Minibinder design against an archaeal YkgJ family cysteine cluster protein

The starting design is a helical minibinder of 93 residues, set against a YkgJ family cysteine cluster protein from Archaea. All structures and binding effects described here come from computation, and none has been measured.

Target sequence: MDGVRFSCQSNCGKCCDEPGGIVYLSPDDARRLADHAGLSVAAWLERDTRQTYDGRFILKSREEDGVCIHLNEHQQCDVYDVRPSQCKAFPWWGENLATASAWKNVKSMCPGIDAEDAILVDGQTIRLNIFADRTSTKGFRTWPPSNQP

Starting design: DREENRAEFREILREFRDSTQDVKALLRSGLLTREQVREFKRQAERFRRLLRRIREIDDPELYFRFRRRRRFIELFRLSREEKPRVRRTLRQQ

Predicted starting complex, target first:
Amino acid sequence: MDGVRFSCQSNCGKCCDEPGGIVYLSPDDARRLADHAGLSVAAWLERDTRQTYDGRFILKSREEDGVCIHLNEHQQCDVYDVRPSQCKAFPWWGENLATASAWKNVKSMCPGIDAEDAILVDGQTIRLNIFADRTSTKGFRTWPPSNQP
Amino acid sequence: DREENRAEFREILREFRDSTQDVKALLRSGLLTREQVREFKRQAERFRRLLRRIREIDDPELYFRFRRRRRFIELFRLSREEKPRVRRTLRQQ
Repeated sequence: MDGVRFSCQSNCGKCCDEPGGIVYLSPDDARRLADHAGLSVAAWLERDTRQTYDGRFILKSREEDGVCIHLNEHQQCDVYDVRPSQCKAFPWWGENLATASAWKNVKSMCPGIDAEDAILVDGQTIRLNIFADRTSTKGFRTWPPSNQP
Repeated sequence: DREENRAEFREILREFRDSTQDVKALLRSGLLTREQVREFKRQAERFRRLLRRIREIDDPELYFRFRRRRRFIELFRLSREEKPRVRRTLRQQ
């Protein structure tokens, strides 16, 4: 059976607590987060994002330590229910799954892997998350986004 | 396991050195703002701190954080087509 036992732990923000971490955004991520904030997408992009040198929208970071602006003082994501596809796909990123050593290193920091309350996440679901993360990493550079394939 | 981590560690170091070259090229060609250069400098310092810690402590969590730095490294990489053009422009200053 191709699968991994996993359950994201409710009091854990370790994957968010990454100084200098980069959170790419899809257009759907921007819609969800703007709706959650009660803002137009353009206003939300101005408030909570910045752009890479090649123009892709990414989440802002706290100036003092470079950690995501949405990690709160309780070590939890304050937009967890609407979090970006990249964050939802964690730990199912291609580079995390590329070698046994990479996966062992992820297990050392992510308490959701093999947690007591974990459920089986099958290989198809894992592949869908790998795809979602890769798609978000392509990003978008204008709002509204380009409709080109 | 330890051998795989060290092999990938060496590869990521090479990628980081390449990205440093690309940042210099982008700055001189006018493709980076001062704020973007400051961000790269902050990220490079975080990278160096991780490097120092991994050399002192062979900890799986540090290797995870080190691998994750690839997402930062990718922000500043020139494409295969861009590298020779941008680097040539710098030499013509």

Binder helix 3 runs across the target. Its F64 rests against target F90, N105, V106 and M109, while its arginines reach the target loop around E18 and P19, along with W93, E95 and D133. Helix 2 meets target G20 and R50, and helix 1 touches target S101 and N105. Binder L26, L32 and Q36 gather around target Y53. Mutations always refer to the binder, and each variant is built on and compared with the current lead, the best design up to that point.

Variant 1. F76Y makes the modelled interaction much weaker. Binder F76, on helix 3, only grazes target Y53, and with tyrosine in its place the binder has no reliable placement on the target. The mutation adds just a hydroxyl, and the original contact does not explain so large an effect. The starting design remains the current lead.

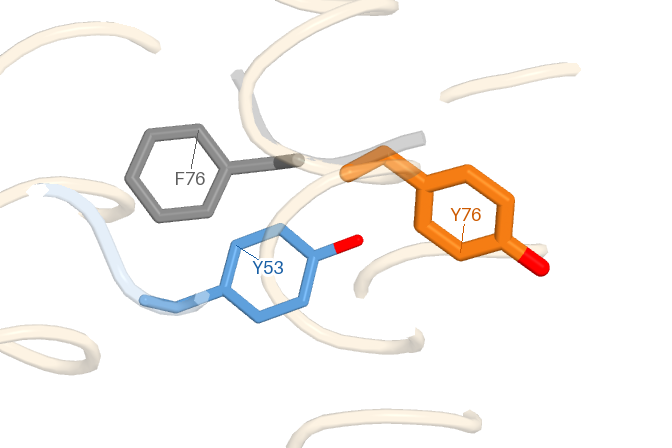
F76Y near target Y53, with the variant overlaid on the earlier design's pose; the old side chain is gray, the new one orange and target residues blue. Here and below, any dashes link polar atoms that lie close in one sampled model; the discussion ignores those that don't recur across predictions.

Variant 2. With R70K, the modelled interaction weakens sharply. Neither arginine nor lysine makes a lasting target contact from this helix 3 position, and the positive charge is preserved. Elsewhere, binder Q43 loses its hydrogen bond to the backbone of target G20, and binder L75 leaves target Y24. The effect may therefore be indirect, through a shift in how the helices sit. The mutation is dropped.

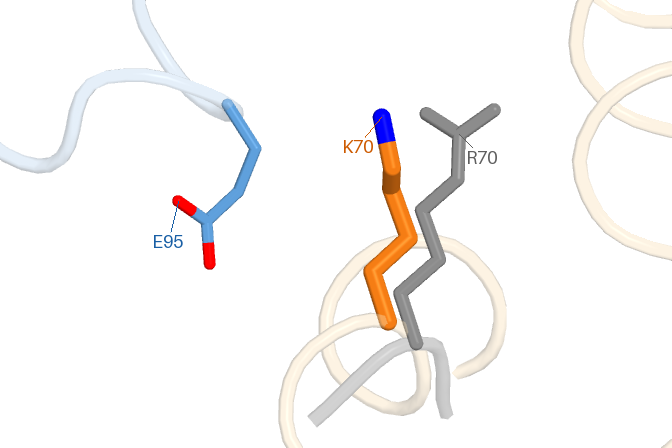
R70K, shown with target E95.

Variant 3. R46Y, E56R and F72M together strengthen the modelled interaction. On helix 2, Y46 lies against target P19 and G20 as the arginine did, but gives up a hydrogen bond to the backbone of target D65. A flat ring is a plausible partner for proline and the exposed backbone at glycine. On helix 3, flexible M72 settles against target I22, which the phenylalanine hardly reached. Position 56 stays clear of the target. Binder R65 also gains a hydrogen bond to the backbone of target K14, while binder D1 loses its bond to target S101. No single mutation can take the credit, and all three pass into the current lead.

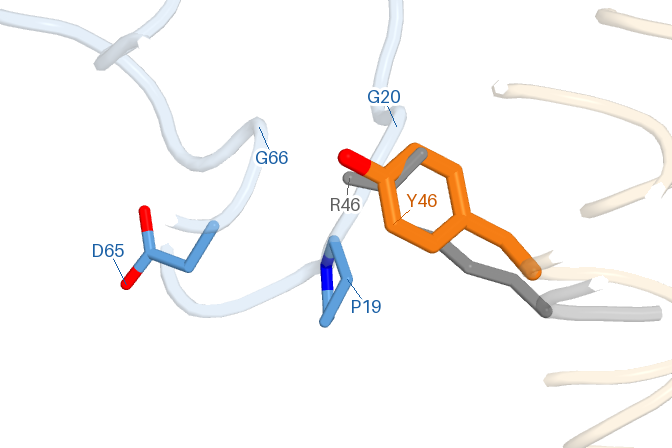
R46Y beside target P19, G20, D65 and G66.

Variant 4. Combining F66L, R68M and R69H on helix 3 leaves the modelled interaction far weaker, with no dependable pose. In the current lead, R68 hydrogen bonds to the backbone of target C15 and lies against E18 and W93. Binder R69 forms a salt bridge with target E18 and bonds to the backbone of P19, while F66 makes no regular target contact. Losing both arginines beside an acidic loop is a likely cause, although the mutations are not separated here. None is kept.

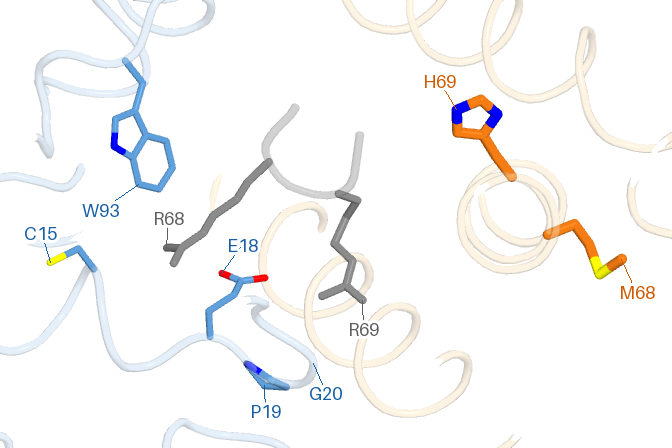
R68M and R69H overlaid on the earlier pose, with target C15, E18, P19, G20 and W93.

Variant 5. Q36N gives a stronger modelled interaction. This helix 2 residue sits against target Y53 both before and after, keeping its amide on a side chain one carbon shorter. Asparagine may fit more neatly beside the ring, but the contacts show no clear reason for the gain. N36 joins the current lead.

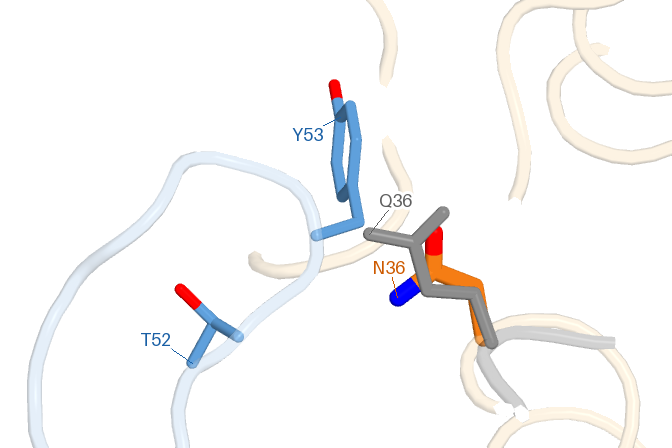
Q36N next to target T52 and Y53.

Variant 6. Under Y46F, R69N and M72F, the modelled interaction becomes much weaker. No convincing pose is found. In the current lead, Y46 covers target P19, G20, D65 and G66 and hydrogen bonds to the backbone of G66, a bond that phenylalanine has no hydroxyl to make. Asparagine at 69 lacks the charge for the salt bridge to target E18. The return to F72 replaces a methionine that now only brushes target I22. The polar losses are plausible causes, but their shares are unknown, and the current lead stands.

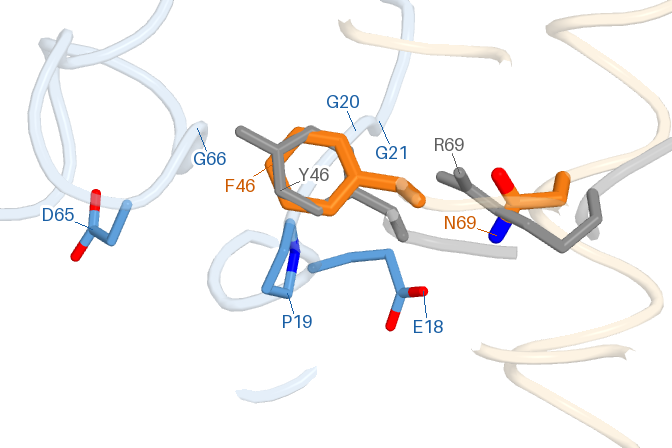
Y46F and R69N with target E18, P19, G20, G21, D65 and G66.

Variant 7. R68M alone greatly weakens the modelled interaction. The binder again has no settled position. Methionine is long enough to offer some packing against target W93, but it has no positive charge to place near E18 and cannot donate the hydrogen bond to the C15 backbone. This suggests that the guanidinium group matters as well as the chain that carries it. The mutation could by itself account for variant 4, and R68 stays.

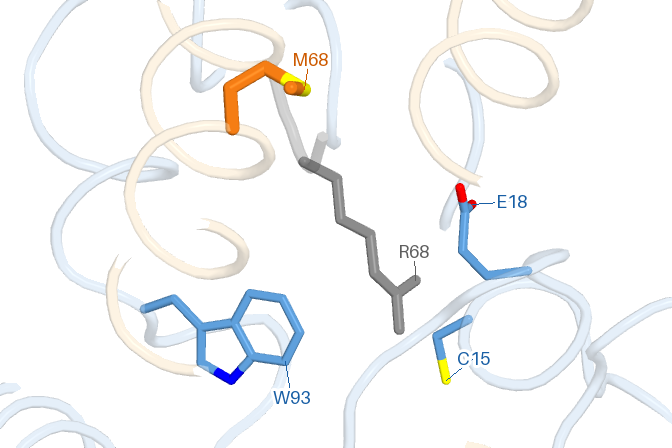
R68M overlaid on the earlier pose, among target C15, E18 and W93.

Variant 8. The modelled interaction is far weaker with E39Q, Y46A and E61Q. The binder still finds a pose, so the changes can be followed. On helix 2, Q39 trades the salt bridge with target R50 for a hydrogen bond to the backbone of Q51, and A46 loses the tyrosine's hold on the target loops. On helix 3, Q61 stays against target M109 and adds contact with S108. Binder R65 also loses its bonds to the backbone of target K14 and D17. The added contacts apparently cannot offset these losses, and the set is discarded.

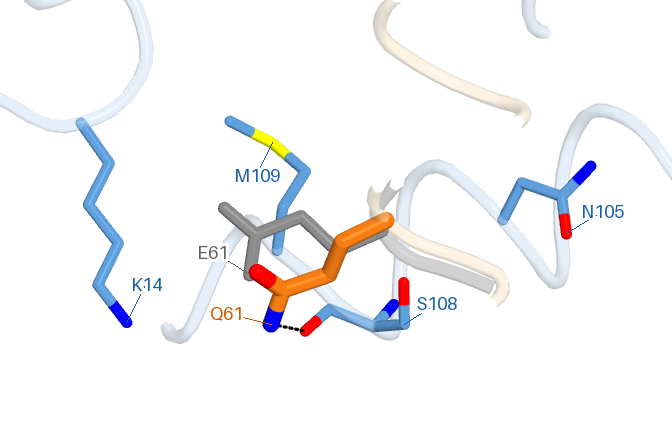
E61Q with target K14, N105, S108 and M109.

Variant 9. F76Y, now made on the current lead, strengthens the modelled interaction. Y76 rests against target Y53, which the phenylalanine only skimmed. Neighbouring binder L75 also gains packing and a backbone hydrogen bond with Y53, while binder E82 loses its hydrogen bond to that residue. The same mutation fared badly in variant 1, before R46Y, E56R, F72M and Q36N were present. Its effect therefore seems to depend on context, perhaps on how the surroundings of Y53 are arranged. Y76 is carried forward.

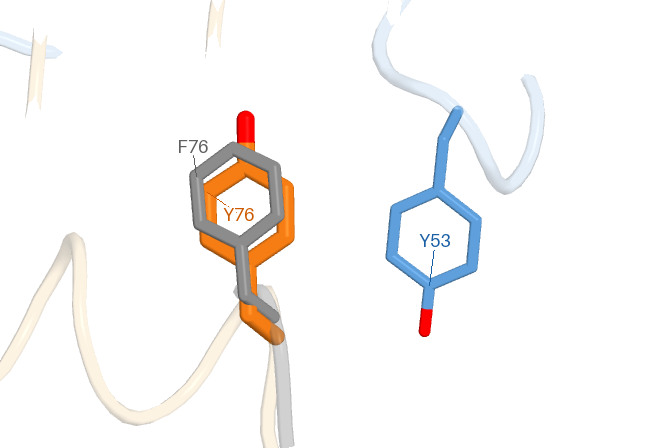
F76Y beside target Y53.

Variant 10. After N5L, the modelled interaction is much weaker. Binder N5, on helix 1, hydrogen bonds to target N105, and the leucine variant cannot be placed with confidence. Leucine is similar in size but has no polar group, so it may leave the target's amide without a partner. N5 is retained.

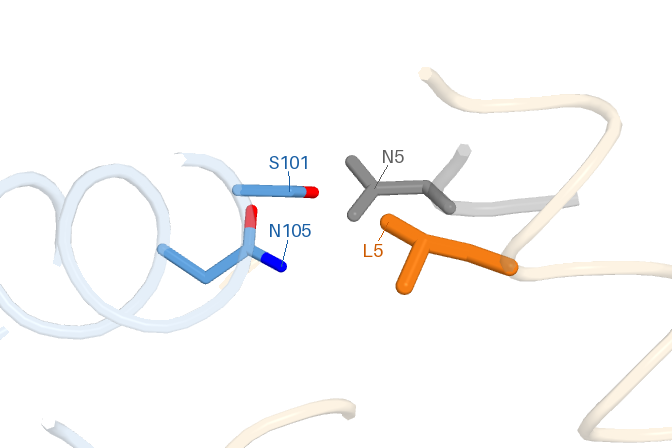
N5L near target S101 and N105.

Variant 11. R65Y, R68H and R71A bring a steep fall in the strength of the modelled interaction. The pose becomes uncertain. In the current lead, R65 bonds to the backbone of target K14 and D17 and pairs with E18. Binder R68 bridges target C15, E18 and W93, and R71 lies on W93 while forming salt bridges with E95 and D133. The replacements remove much of the positive charge that helix 3 presents to this acidic surface, which probably explains the result. All three arginines stay.

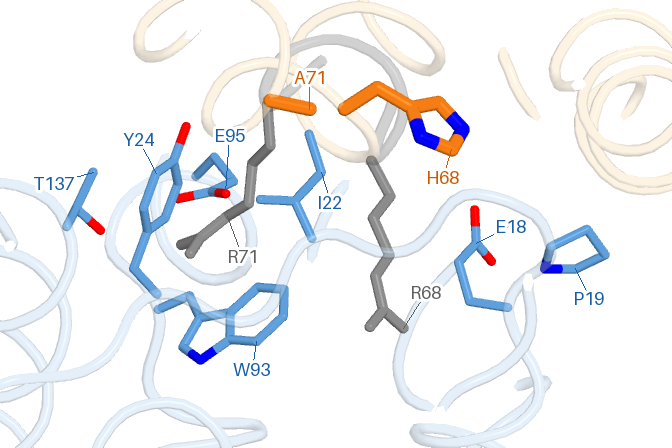
R71A and R68H overlaid on the earlier pose, with target residues including E18, W93 and E95.

Variant 12. E4A, E39G and R68E also make the modelled interaction far weaker. No trustworthy pose remains. Alanine cannot reproduce the hydrogen bond from binder E4 to target S101. Glycine removes the salt bridge to target R50 and may loosen helix 2, while E68 would put a negative charge beside target E18. Given variant 7, losing R68 may be sufficient, so little can be concluded about the other two mutations. The current lead is unchanged.

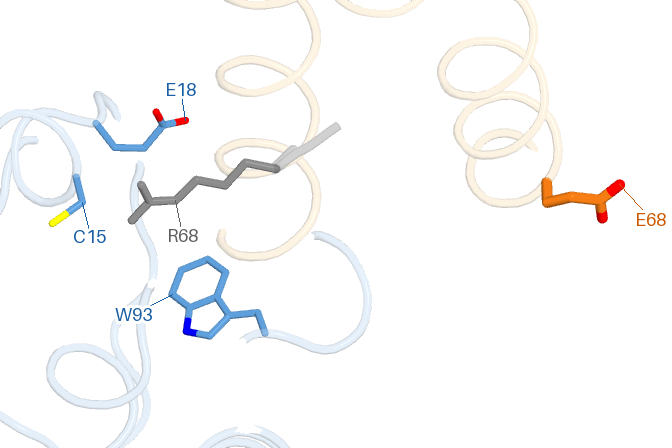
R68E overlaid on the earlier pose, beside target C15, E18 and W93.

Variant 13. With N5D, Y46F and R69H, the modelled interaction weakens greatly. The binder's placement is again unresolved. Aspartate keeps the shape of N5 but cannot donate a hydrogen bond to target N105, and F46 lacks the hydroxyl for target G66. Histidine is shorter than R69 and mostly uncharged, making it a poor substitute at target E18 and the backbone of P19 and G20. Any of these could contribute, and none is adopted.

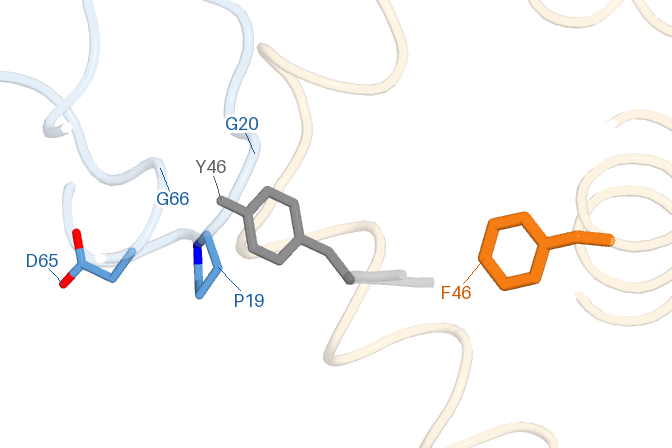
Y46F overlaid on the earlier pose, with target P19, G20, D65 and G66.

Variant 14. A much weaker modelled interaction follows E4D, E39I and F64Y. There is no reliable pose to inspect. The shorter D4 may fall short of target S101, and I39 cannot form a salt bridge with target R50. Y64 would bring a hydroxyl into the largely nonpolar site that F64 fills among target F90, N105, V106 and M109. That could crowd the site or bury an unpaired polar group, though this mutation is not isolated. The variant is set aside.

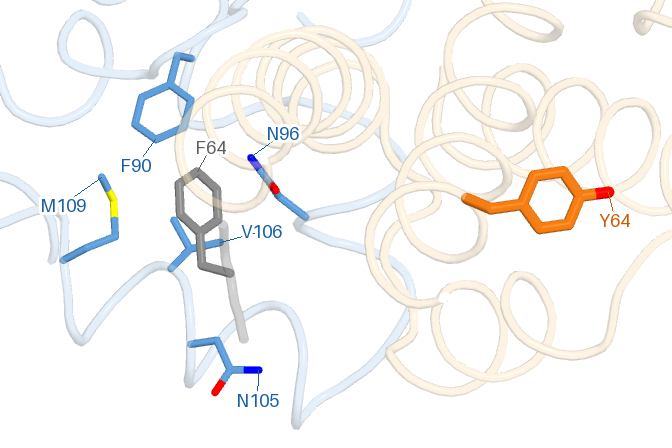
F64Y overlaid on the earlier pose, among target F90, N96, N105, V106 and M109.

Variant 15. E39W, R42T and R71S weaken the modelled interaction by a wide margin. The variant has no well-defined pose. Tryptophan replaces the acidic partner of target R50 with a bulky neutral ring. Serine is too short and lacks the charge to take over from binder R71 at target W93, E95 and D133. Binder R42, on helix 2, only just reaches target E63, so the lost salt bridges at 39 and 71 are the likelier causes. The current lead is kept.

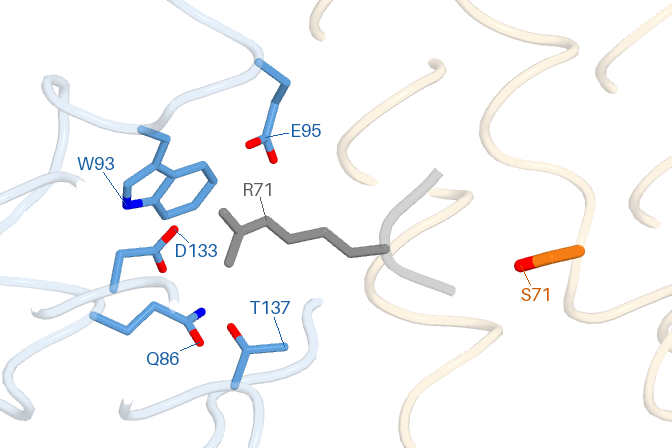
R71S overlaid on the earlier pose, with target Q86, W93, E95, D133 and T137.

Variant 16. With L32M, I54V and S79T, the modelled interaction gets stronger. M32, in the loop before helix 2, lies against target Y53 as leucine did, and its flexible chain may adapt better to the ring. Positions 54, on helix 2, and 79, in a loop, make no lasting target contact before or after. Binder E82 regains its hydrogen bond to Y53 and packs against it, and binder R67 gains a bond to target S101, while binder L75 loses its backbone bond to Y53. The gain cannot be assigned to one mutation, and all three are kept.

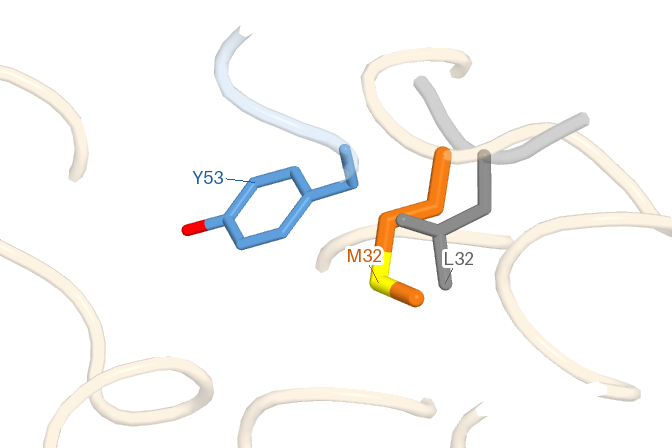
L32M against target Y53.

Variant 16 is the best design overall. It differs from the start by L32M, Q36N, R46Y, I54V, E56R, F72M, F76Y and S79T. Its modelled interaction is far stronger than that of the starting design, and its interface is predicted with confidence.

Final design: DREENRAEFREILREFRDSTQDVKALLRSGLMTRENVREFKRQAEYFRRLLRRVRRIDDPELYFRFRRRRRMIELYRLTREEKPRVRRTLRQQ

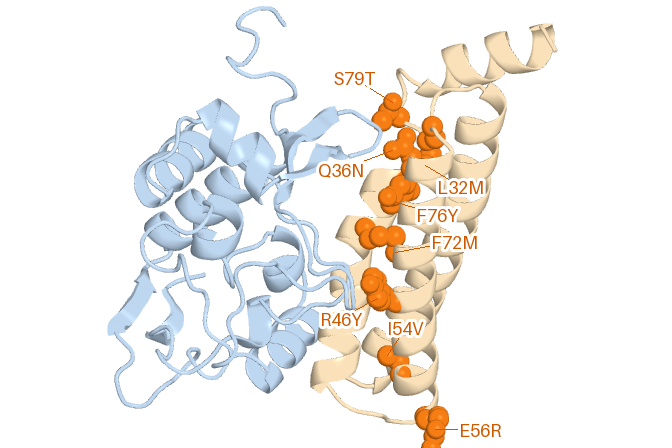
The final complex, with the target pale blue, the binder pale orange and side chains that differ from the start as orange spheres.

For this target, the predictions favor a helix that presents arginines at binder positions 65, 68, 69 and 71. These pair with target E18, E95 and D133, bond to exposed loop backbone and lie against W93. The evidence is clearest for R68, since the others are only changed in combination. Beside them, the favored designs keep phenylalanine at 64 for the nonpolar site around target F90, V106 and M109. They also have tyrosine at 46, offering a ring to target P19 and G20 and a hydrogen bond to G66, and methionine at 72 by target I22.

Toward the edges, the predictions favor glutamate at 39 opposite target R50, glutamate at 4 by target S101, and asparagine over leucine at 5, although the N5 bond to target N105 is not among the final contacts. Target Y53 is best surrounded, here by binder L26, M32, N36, L75, Y76 and E82, with the benefit of Y76 depending on the rest of the design. The changes to avoid are those that neutralize or reverse the interface charges or strip hydrogen bonding groups from these positions. Even conservative mutations away from the contacts need checking, as the large predicted loss with R70K shows.